User: What is the target, and where does the binder sit?

Reply: It is a TIGR03086 family protein from Streptomyces. The site combines nonpolar helix and strand surfaces with acidic side chains and loops offering backbone hydrogen bonds. All structures and binding effects here are computed, not measured.

User: The target sequence is: MTPTTDTTTHTETDTATATLDLGPQALVVARLVAGVPDERLTGRTPCPGYPVRNLLGHLAGLAVAFRDAGRKDLGATTDTSPEAALPDIGPGWREDLPRVLDELAAAWRDPAAWTGKTRAGGIDLPGEVAGAVVADELVIHGWDLARATGQPYTPDPAALHASYTFLRAAADDSDRGDGIFGPVVAVPGDAPLLDRAVGLSGRDPGWTP

The starting 75-residue minibinder, our first baseline, is: MFSFFFFIIMMILHAIYLYLRRRLGPEEAKELERKFRKLIRLYQRYRRNDDDGDDEEEVQEEMKELIEFIRRFLR

Structure prediction before any mutation:
Amino acid sequence: MTPTTDTTTHTETDTATATLDLGPQALVVARLVAGVPDERLTGRTPCPGYPVRNLLGHLAGLAVAFRDAGRKDLGATTDTSPEAALPDIGPGWREDLPRVLDELAAAWRDPAAWTGKTRAGGIDLPGEVAGAVVADELVIHGWDLARATGQPYTPDPAALHASYTFLRAAADDSDRGDGIFGPVVAVPGDAPLLDRAVGLSGRDPGWTP
Amino acid sequence: MFSFFFFIIMMILHAIYLYLRRRLGPEEAKELERKFRKLIRLYQRYRRNDDDGDDEEEVQEEMKELIEFIRRFLR
């Protein structure tokens, strides 16, 4: 008597939600991209071993893959090869990345993106799970980019809440130190939500280049 | 070298695990957890040992097994 329909009555704060508009957060990230000065492209980010240009390359690949996942346009952009080179920016990245972020947002405004089945990274997954992953990636990598480039960062509150919900669930599951994010960075319980999310992702909210 | 692509695959698998664990019966949830925990341990060892080809192959094989296992529940 505890079927899957029971999960929607008390789990609407779960890691996936079919009502999240990615547009505001995608725009925040696009504005950060526009603000990256050339001299910062080789600079450090909170992701060890990944300079700014490589974080931007990751964001570009992520945006294309999850745009197509939202469209249910499967097969063309997925890559299951682990030998893929370190992601990097292309020649037109300043124009291309904001454009593909906007296309990502448009794809996920369709309610159909959040239902049924899709594919990302060669893996079949529910649409709502793919949406939760990309929301988290946009929020946390937005923070990485802002910190690495000295830009102010105000994530969209709904996207931040979704990111926090996912990270909290992952951290609760990994309290025995066996998660993929590494150890949670302790942050005061009354700290801003963003700092708490950043700490749950294994990052130091005080990180500087 | 730690790869963003490799990490995003692990994040996707973790997200699917969190989704499915709440939707499967007790026996399937136990099996899912066992497979997922094995993958995490292999992944953590691979990261620690950096570029060990045998460790990388074990992670990839366990990834494939987990992906095939979860496909049965997403049809």

What does p.Phe5Trp + p.Arg71Met in the binder do?

Reply: The modelled interaction gets weaker. Binder Phe5 touches target Thr80, Ser81 and Pro82, whereas tryptophan keeps only Pro82. Methionine still meets target Asp124 but cannot form arginine's salt bridge. Either loss could matter.

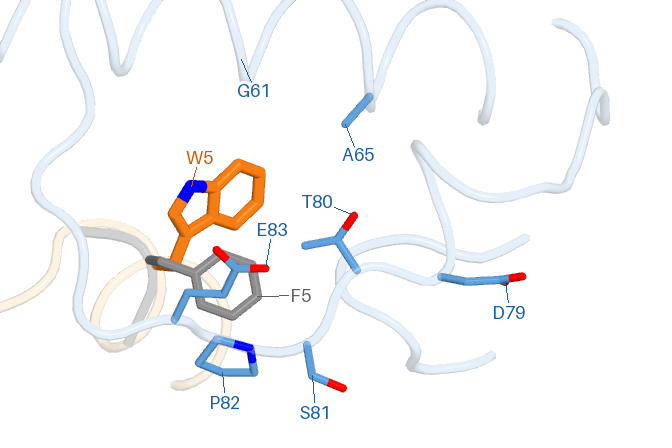
Position 5 in p.Phe5Trp, with the old side chain gray, the new one orange and target residues, including Thr80, Ser81 and Pro82, blue. Each close-up shows one of several predicted models, with close polar atoms joined by dashes; the text follows the consensus of the predictions, so the two can differ.

User: What about p.His14Gln + p.Ile40Asn?

Reply: This variant is favored by the calculation and becomes the baseline. In the binder's first helix, Gln14 keeps histidine's contact with target Ala170 and adds Phe166 and Ile180. In the second, Asn40 hydrogen-bonds to the backbone of target Asp178, which isoleucine only rests against. An amide plausibly suits that loop, though neither substitution is tested alone.

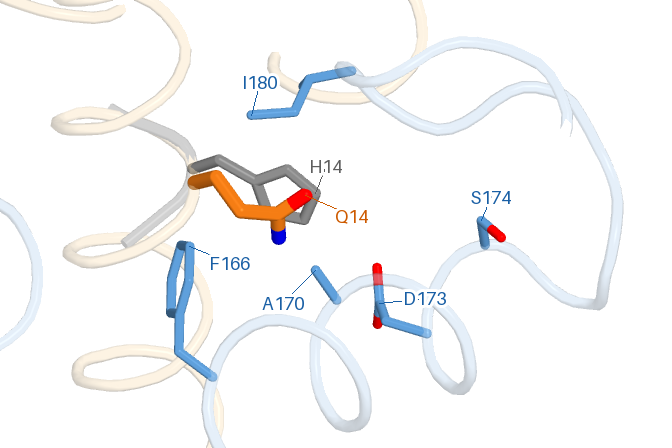
The p.His14Gln substitution beside target Phe166, Ala170 and Ile180.

User: And p.Ile8Val + p.Ala15Leu?

Reply: The pair is expected to hurt. The shorter valine largely loses isoleucine's hold on target Phe66 and Glu137. Leucine adds target Ala132 and Val133 to alanine's Phe166 contact, but that bulk may crowd the interface or simply fail to compensate.

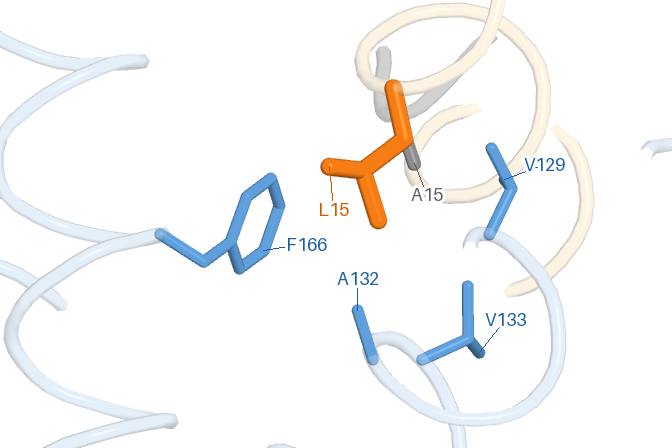
The p.Ala15Leu substitution among target Ala132, Val133 and Phe166.

User: How does p.Phe4Leu + p.Phe5Tyr + p.Leu74Val fare?

Reply: The modelled interaction is about the same, so the baseline stays. Binder Leu4 loses target Leu55 and His141 but keeps the backbone hydrogen bond to Tyr50. Tyrosine adds target Ser81, while valine trades a backbone hydrogen bond to target Lys117 for wider contact along Asp124 to Pro126.

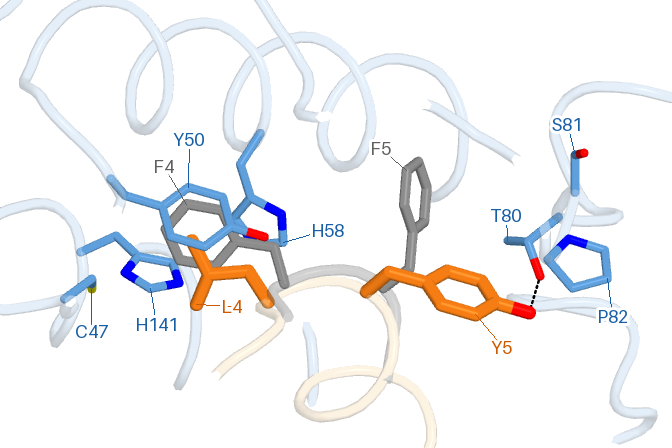
Substitutions p.Phe4Leu + p.Phe5Tyr near target Tyr50, His58 and Pro82.

User: And just p.Phe4Leu + p.Phe5Tyr?

Reply: The calculation shows no real preference. Leucine retains all of phenylalanine's target partners except Leu55, and tyrosine preserves contact with target Thr80 and Pro82. These conservative substitutions seem tolerated, but the baseline stands.

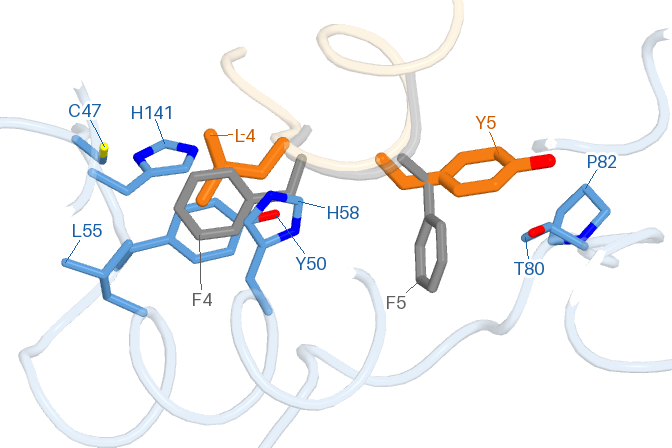
Substitutions p.Phe4Leu + p.Phe5Tyr with target Leu55, Thr80, Pro82 and His141.

User: What happens with p.Phe2Asn + p.Ser3Ala + p.Arg75Asp?

Reply: Predicted binding hardly changes. Binder residue 2 leaves target Tyr50 to hydrogen-bond with the backbone of Glu83 and Ala85. Binder Ala3 takes over Phe4's backbone bond to target Tyr50, and the new aspartate makes one to target Lys117. The binder's ends appear adaptable.

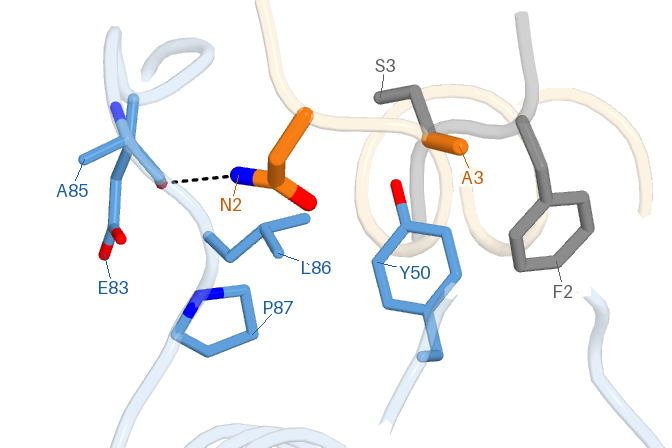
Substitutions p.Phe2Asn + p.Ser3Ala near target Tyr50, Glu83 and Ala85, with the old binder overlaid on the new pose.

User: What of p.Phe5Tyr + p.Leu18Ile + p.Arg75Ile?

Reply: It is about as likely to bind as the baseline, by the model. Binder Ile18 keeps target Phe166 and Ala169 but loses Asp173, as do binder Tyr17 and Arg37. That arginine pairs with target Asp175 instead, perhaps compensating. Binder Tyr5 adds target Ser81, and position 75 stays peripheral.

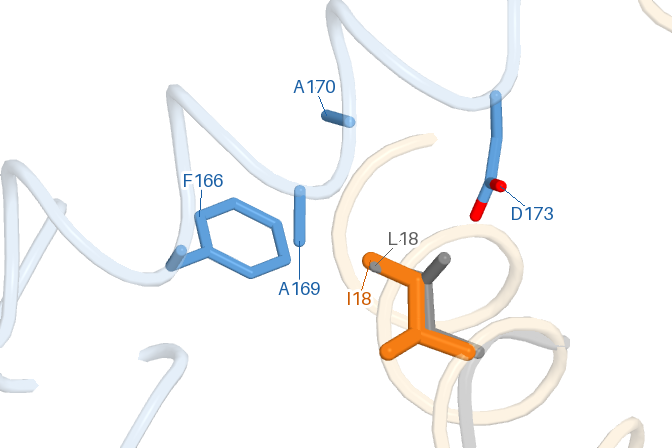
The p.Leu18Ile substitution beside target Phe166, Ala169 and Asp173.

User: And p.Phe4Leu + p.Met11Ile?

Reply: The expected effect is neutral. Binder Ile11 gives up methionine's contacts with target Asp136 and Glu137 but retains Val133, Phe166, Ile180 and Phe181, suggesting that these nonpolar partners suffice. Binder Leu4 again loses target Leu55.

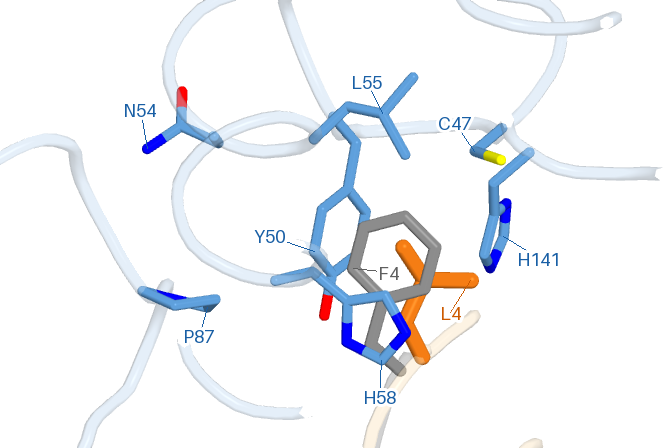
The p.Phe4Leu substitution among target Cys47, Tyr50, His58 and His141.

User: What does p.Phe7Gln + p.Ile12Ala do?

Reply: The modelled interaction gets much weaker. Binder Ile12 nestles among target Ala120, Ile123 and Val133, a patch alanine scarcely reaches. Glutamine loses phenylalanine's contact with target Phe181 and only grazes Ile180. Lost hydrophobic burial is a likely cause, but this variant cannot separate the two positions.

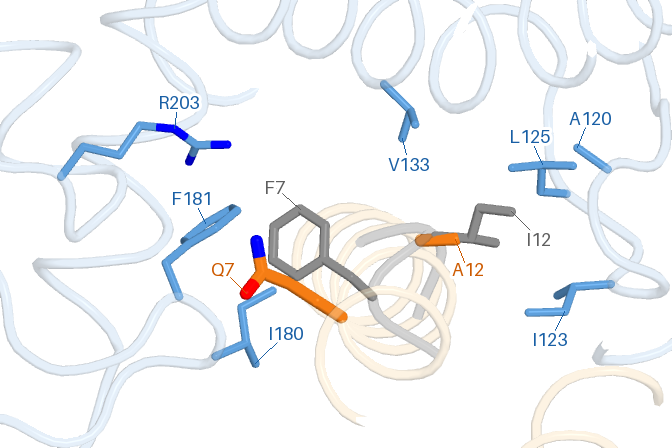
Substitutions p.Phe7Gln + p.Ile12Ala with target Ile123, Val133, Ile180 and Phe181.

User: How about p.Ile16Ala + p.Ile67Phe?

Reply: The calculation disfavors it. Alanine loses isoleucine's contact with target Leu125. On the binder's third helix, Phe67 keeps target Ile123 and adds Asp124, while binder Ile9 loses Ile123. The ring may disturb neighboring packing, or alanine may leave a gap.

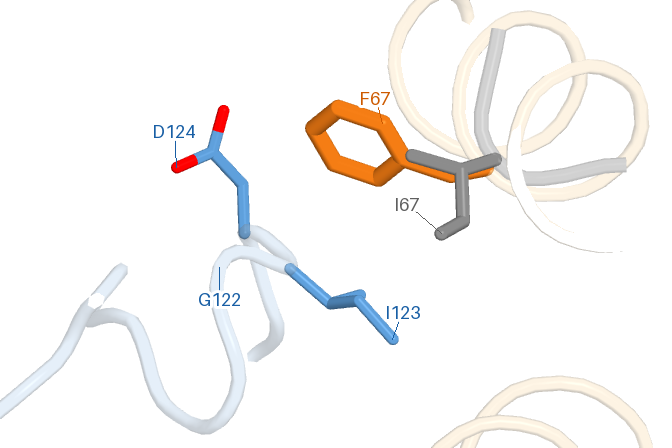
The p.Ile67Phe substitution beside target Gly122, Ile123 and Asp124.

User: And p.Phe4Leu + p.Tyr19Lys + p.Arg37Ala?

Reply: By the model, this variant is less likely to bind. Lysine gains a salt bridge to target Glu128 but loses tyrosine's contact with Pro126. Alanine removes arginine's salt bridge and hydrogen bond to target Asp173. Binder Leu4 behaves as in the neutral variants, so suspicion falls on the other two.

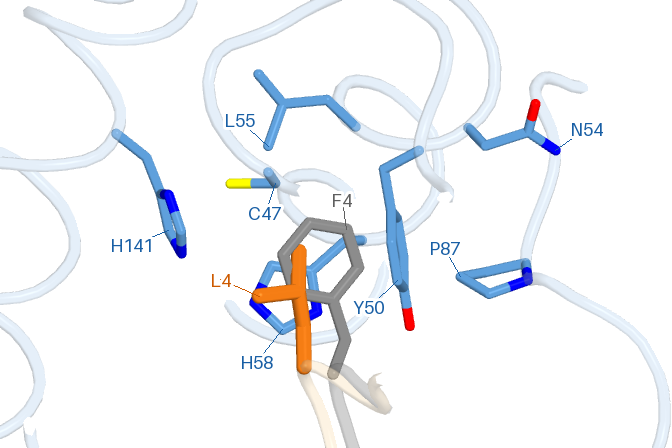
The p.Phe4Leu substitution near target Tyr50, Leu55 and His58.

User: What comes of p.Ile9Leu + p.Asn40Tyr + p.Gln44Asn?

Reply: Together they are expected to hurt. Leucine keeps target Gly121 and Ile123. Tyrosine lies against the target loop without asparagine's hydrogen bond to Asp178, and the shorter binder Asn44 loses glutamine's bonds to target Gly179 and Ile180. That backbone seems to need donors with suitable reach.

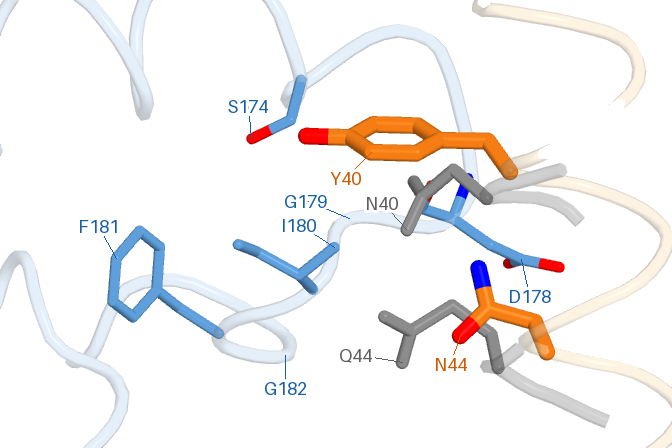
Substitutions p.Asn40Tyr + p.Gln44Asn along target Asp178, Gly179 and Ile180.

User: And p.Arg47His + p.Ile67Ser?

Reply: The modelled interaction holds roughly steady. Histidine loses arginine's hydrogen bonds to the backbone of target Ile180 and Phe181, while serine still touches target Ile123. The contacts do not explain why the loss costs so little.

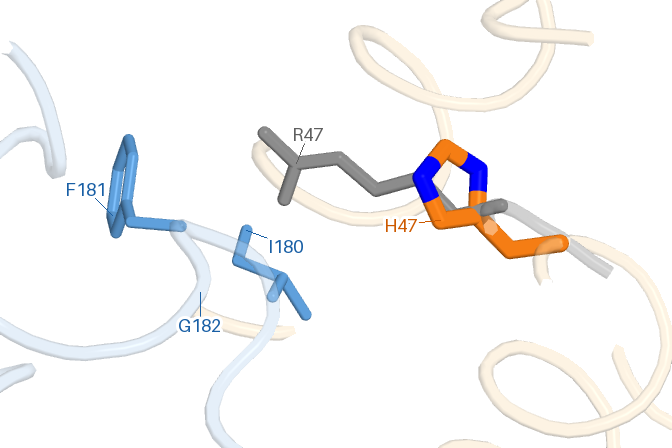
The p.Arg47His substitution near target Ile180, Phe181 and Gly182.

User: How does p.Phe5Leu + p.Phe6Val + p.Leu18Tyr do?

Reply: It is disfavored by the calculation. Tyrosine bonds to the backbone of target Ala170 but abandons leucine's contacts with Phe166, Ala169 and Asp173. Binder Gln14 also loses target Phe166 and Ala170, so the ring may fit poorly. Binder Leu5 adds target Glu83, and valine only brushes target Pro82.

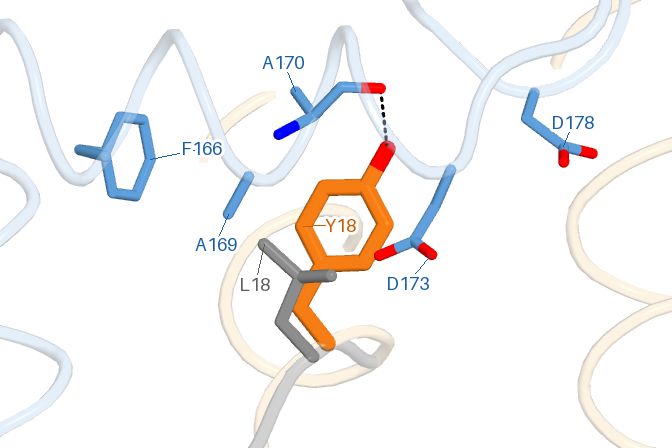
The p.Leu18Tyr substitution beside target Phe166, Ala170 and Asp173.

User: What about p.Tyr19Ile + p.Arg21Lys?

Reply: Predicted binding weakens. Isoleucine loses the ring's contact with target Pro126 and hardly reaches Val129. Lysine preserves the salt bridge to target Asp173, with less packing. Both variants replacing binder Tyr19 fall behind, suggesting its ring matters, though neither isolates it.

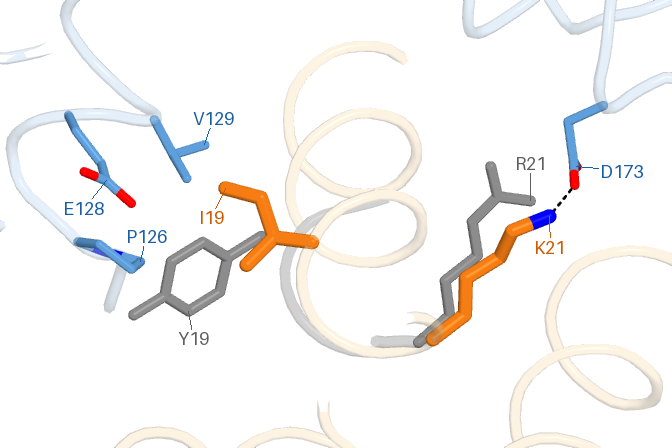
Substitutions p.Tyr19Ile + p.Arg21Lys with target Pro126, Val129 and Asp173.

User: And p.Phe4Leu + p.Phe7Gln + p.Met11Ile?

Reply: The modelled interaction gets stronger, making this the baseline. Binder Gln7 keeps phenylalanine's contact with target Phe181 and adds a hydrogen bond to the Ile180 backbone. Binder Leu4 and Ile11 retain most nonpolar contacts and are neutral as a pair, which points to glutamine in this setting. The large setback with p.Phe7Gln + p.Ile12Ala therefore probably reflects the alanine, although glutamine also lacks its hydrogen bond there.

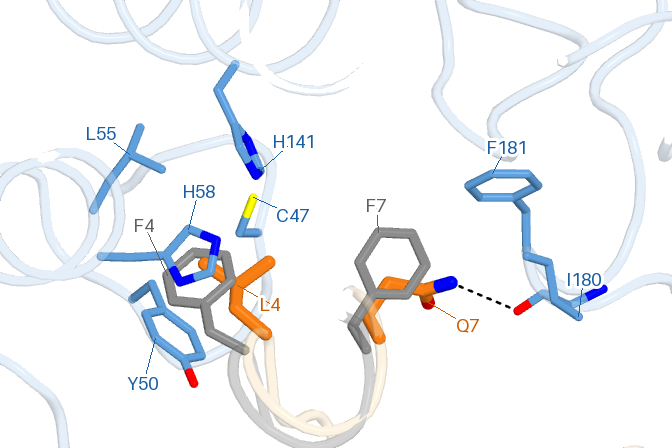
Substitutions p.Phe4Leu + p.Phe7Gln near target Tyr50, His58, Ile180 and Phe181.

User: Which design comes out best overall?

Reply: The calculation favors the one carrying p.Phe4Leu + p.Phe7Gln + p.Met11Ile + p.His14Gln + p.Ile40Asn. It is more likely to bind than the start, by the model, and its interface is confidently predicted.

Its sequence is: MFSLFFQIIMIILQAIYLYLRRRLGPEEAKELERKFRKLNRLYQRYRRNDDDGDDEEEVQEEMKELIEFIRRFLR

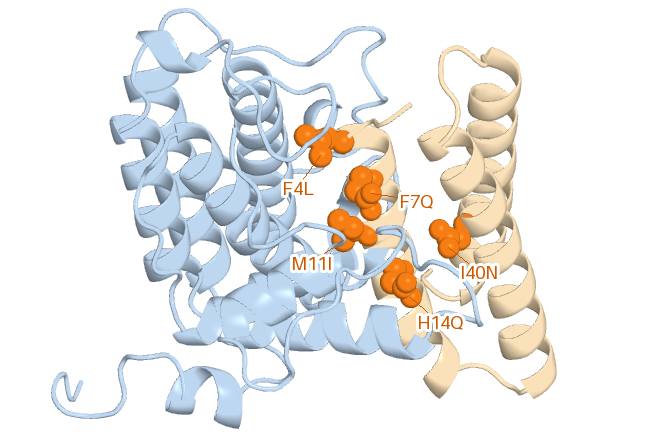
The whole final complex, with the target pale blue, the binder pale orange and side chains differing from the start as orange spheres.

User: What does this target want from a binder?

Reply: The predictions favor a hydrophobic first helix with polar side chains along the target's Asp178 to Phe181 loop. Binder Ile8, Ile12 and Ile16 supply nonpolar bulk, Leu18 meets target Phe166, and binder Tyr19 covers target Pro126. Binder position 4 accepts leucine or phenylalanine, and position 11 isoleucine or methionine. Amides at binder positions 7, 40 and 44 hydrogen-bond to the loop's backbone, with Gln14 alongside, while binder Arg21 and Arg37 pair with target Asp173. The binder's ends and Arg47 look more forgiving.

The predictions disfavor variants that shrink binder positions 8, 12 or 16, enlarge 15, 18 or 67, replace Tyr19, or remove the hydrogen bonds at 40 and 44. These substitutions all come in combinations, so each individual warning remains an inference.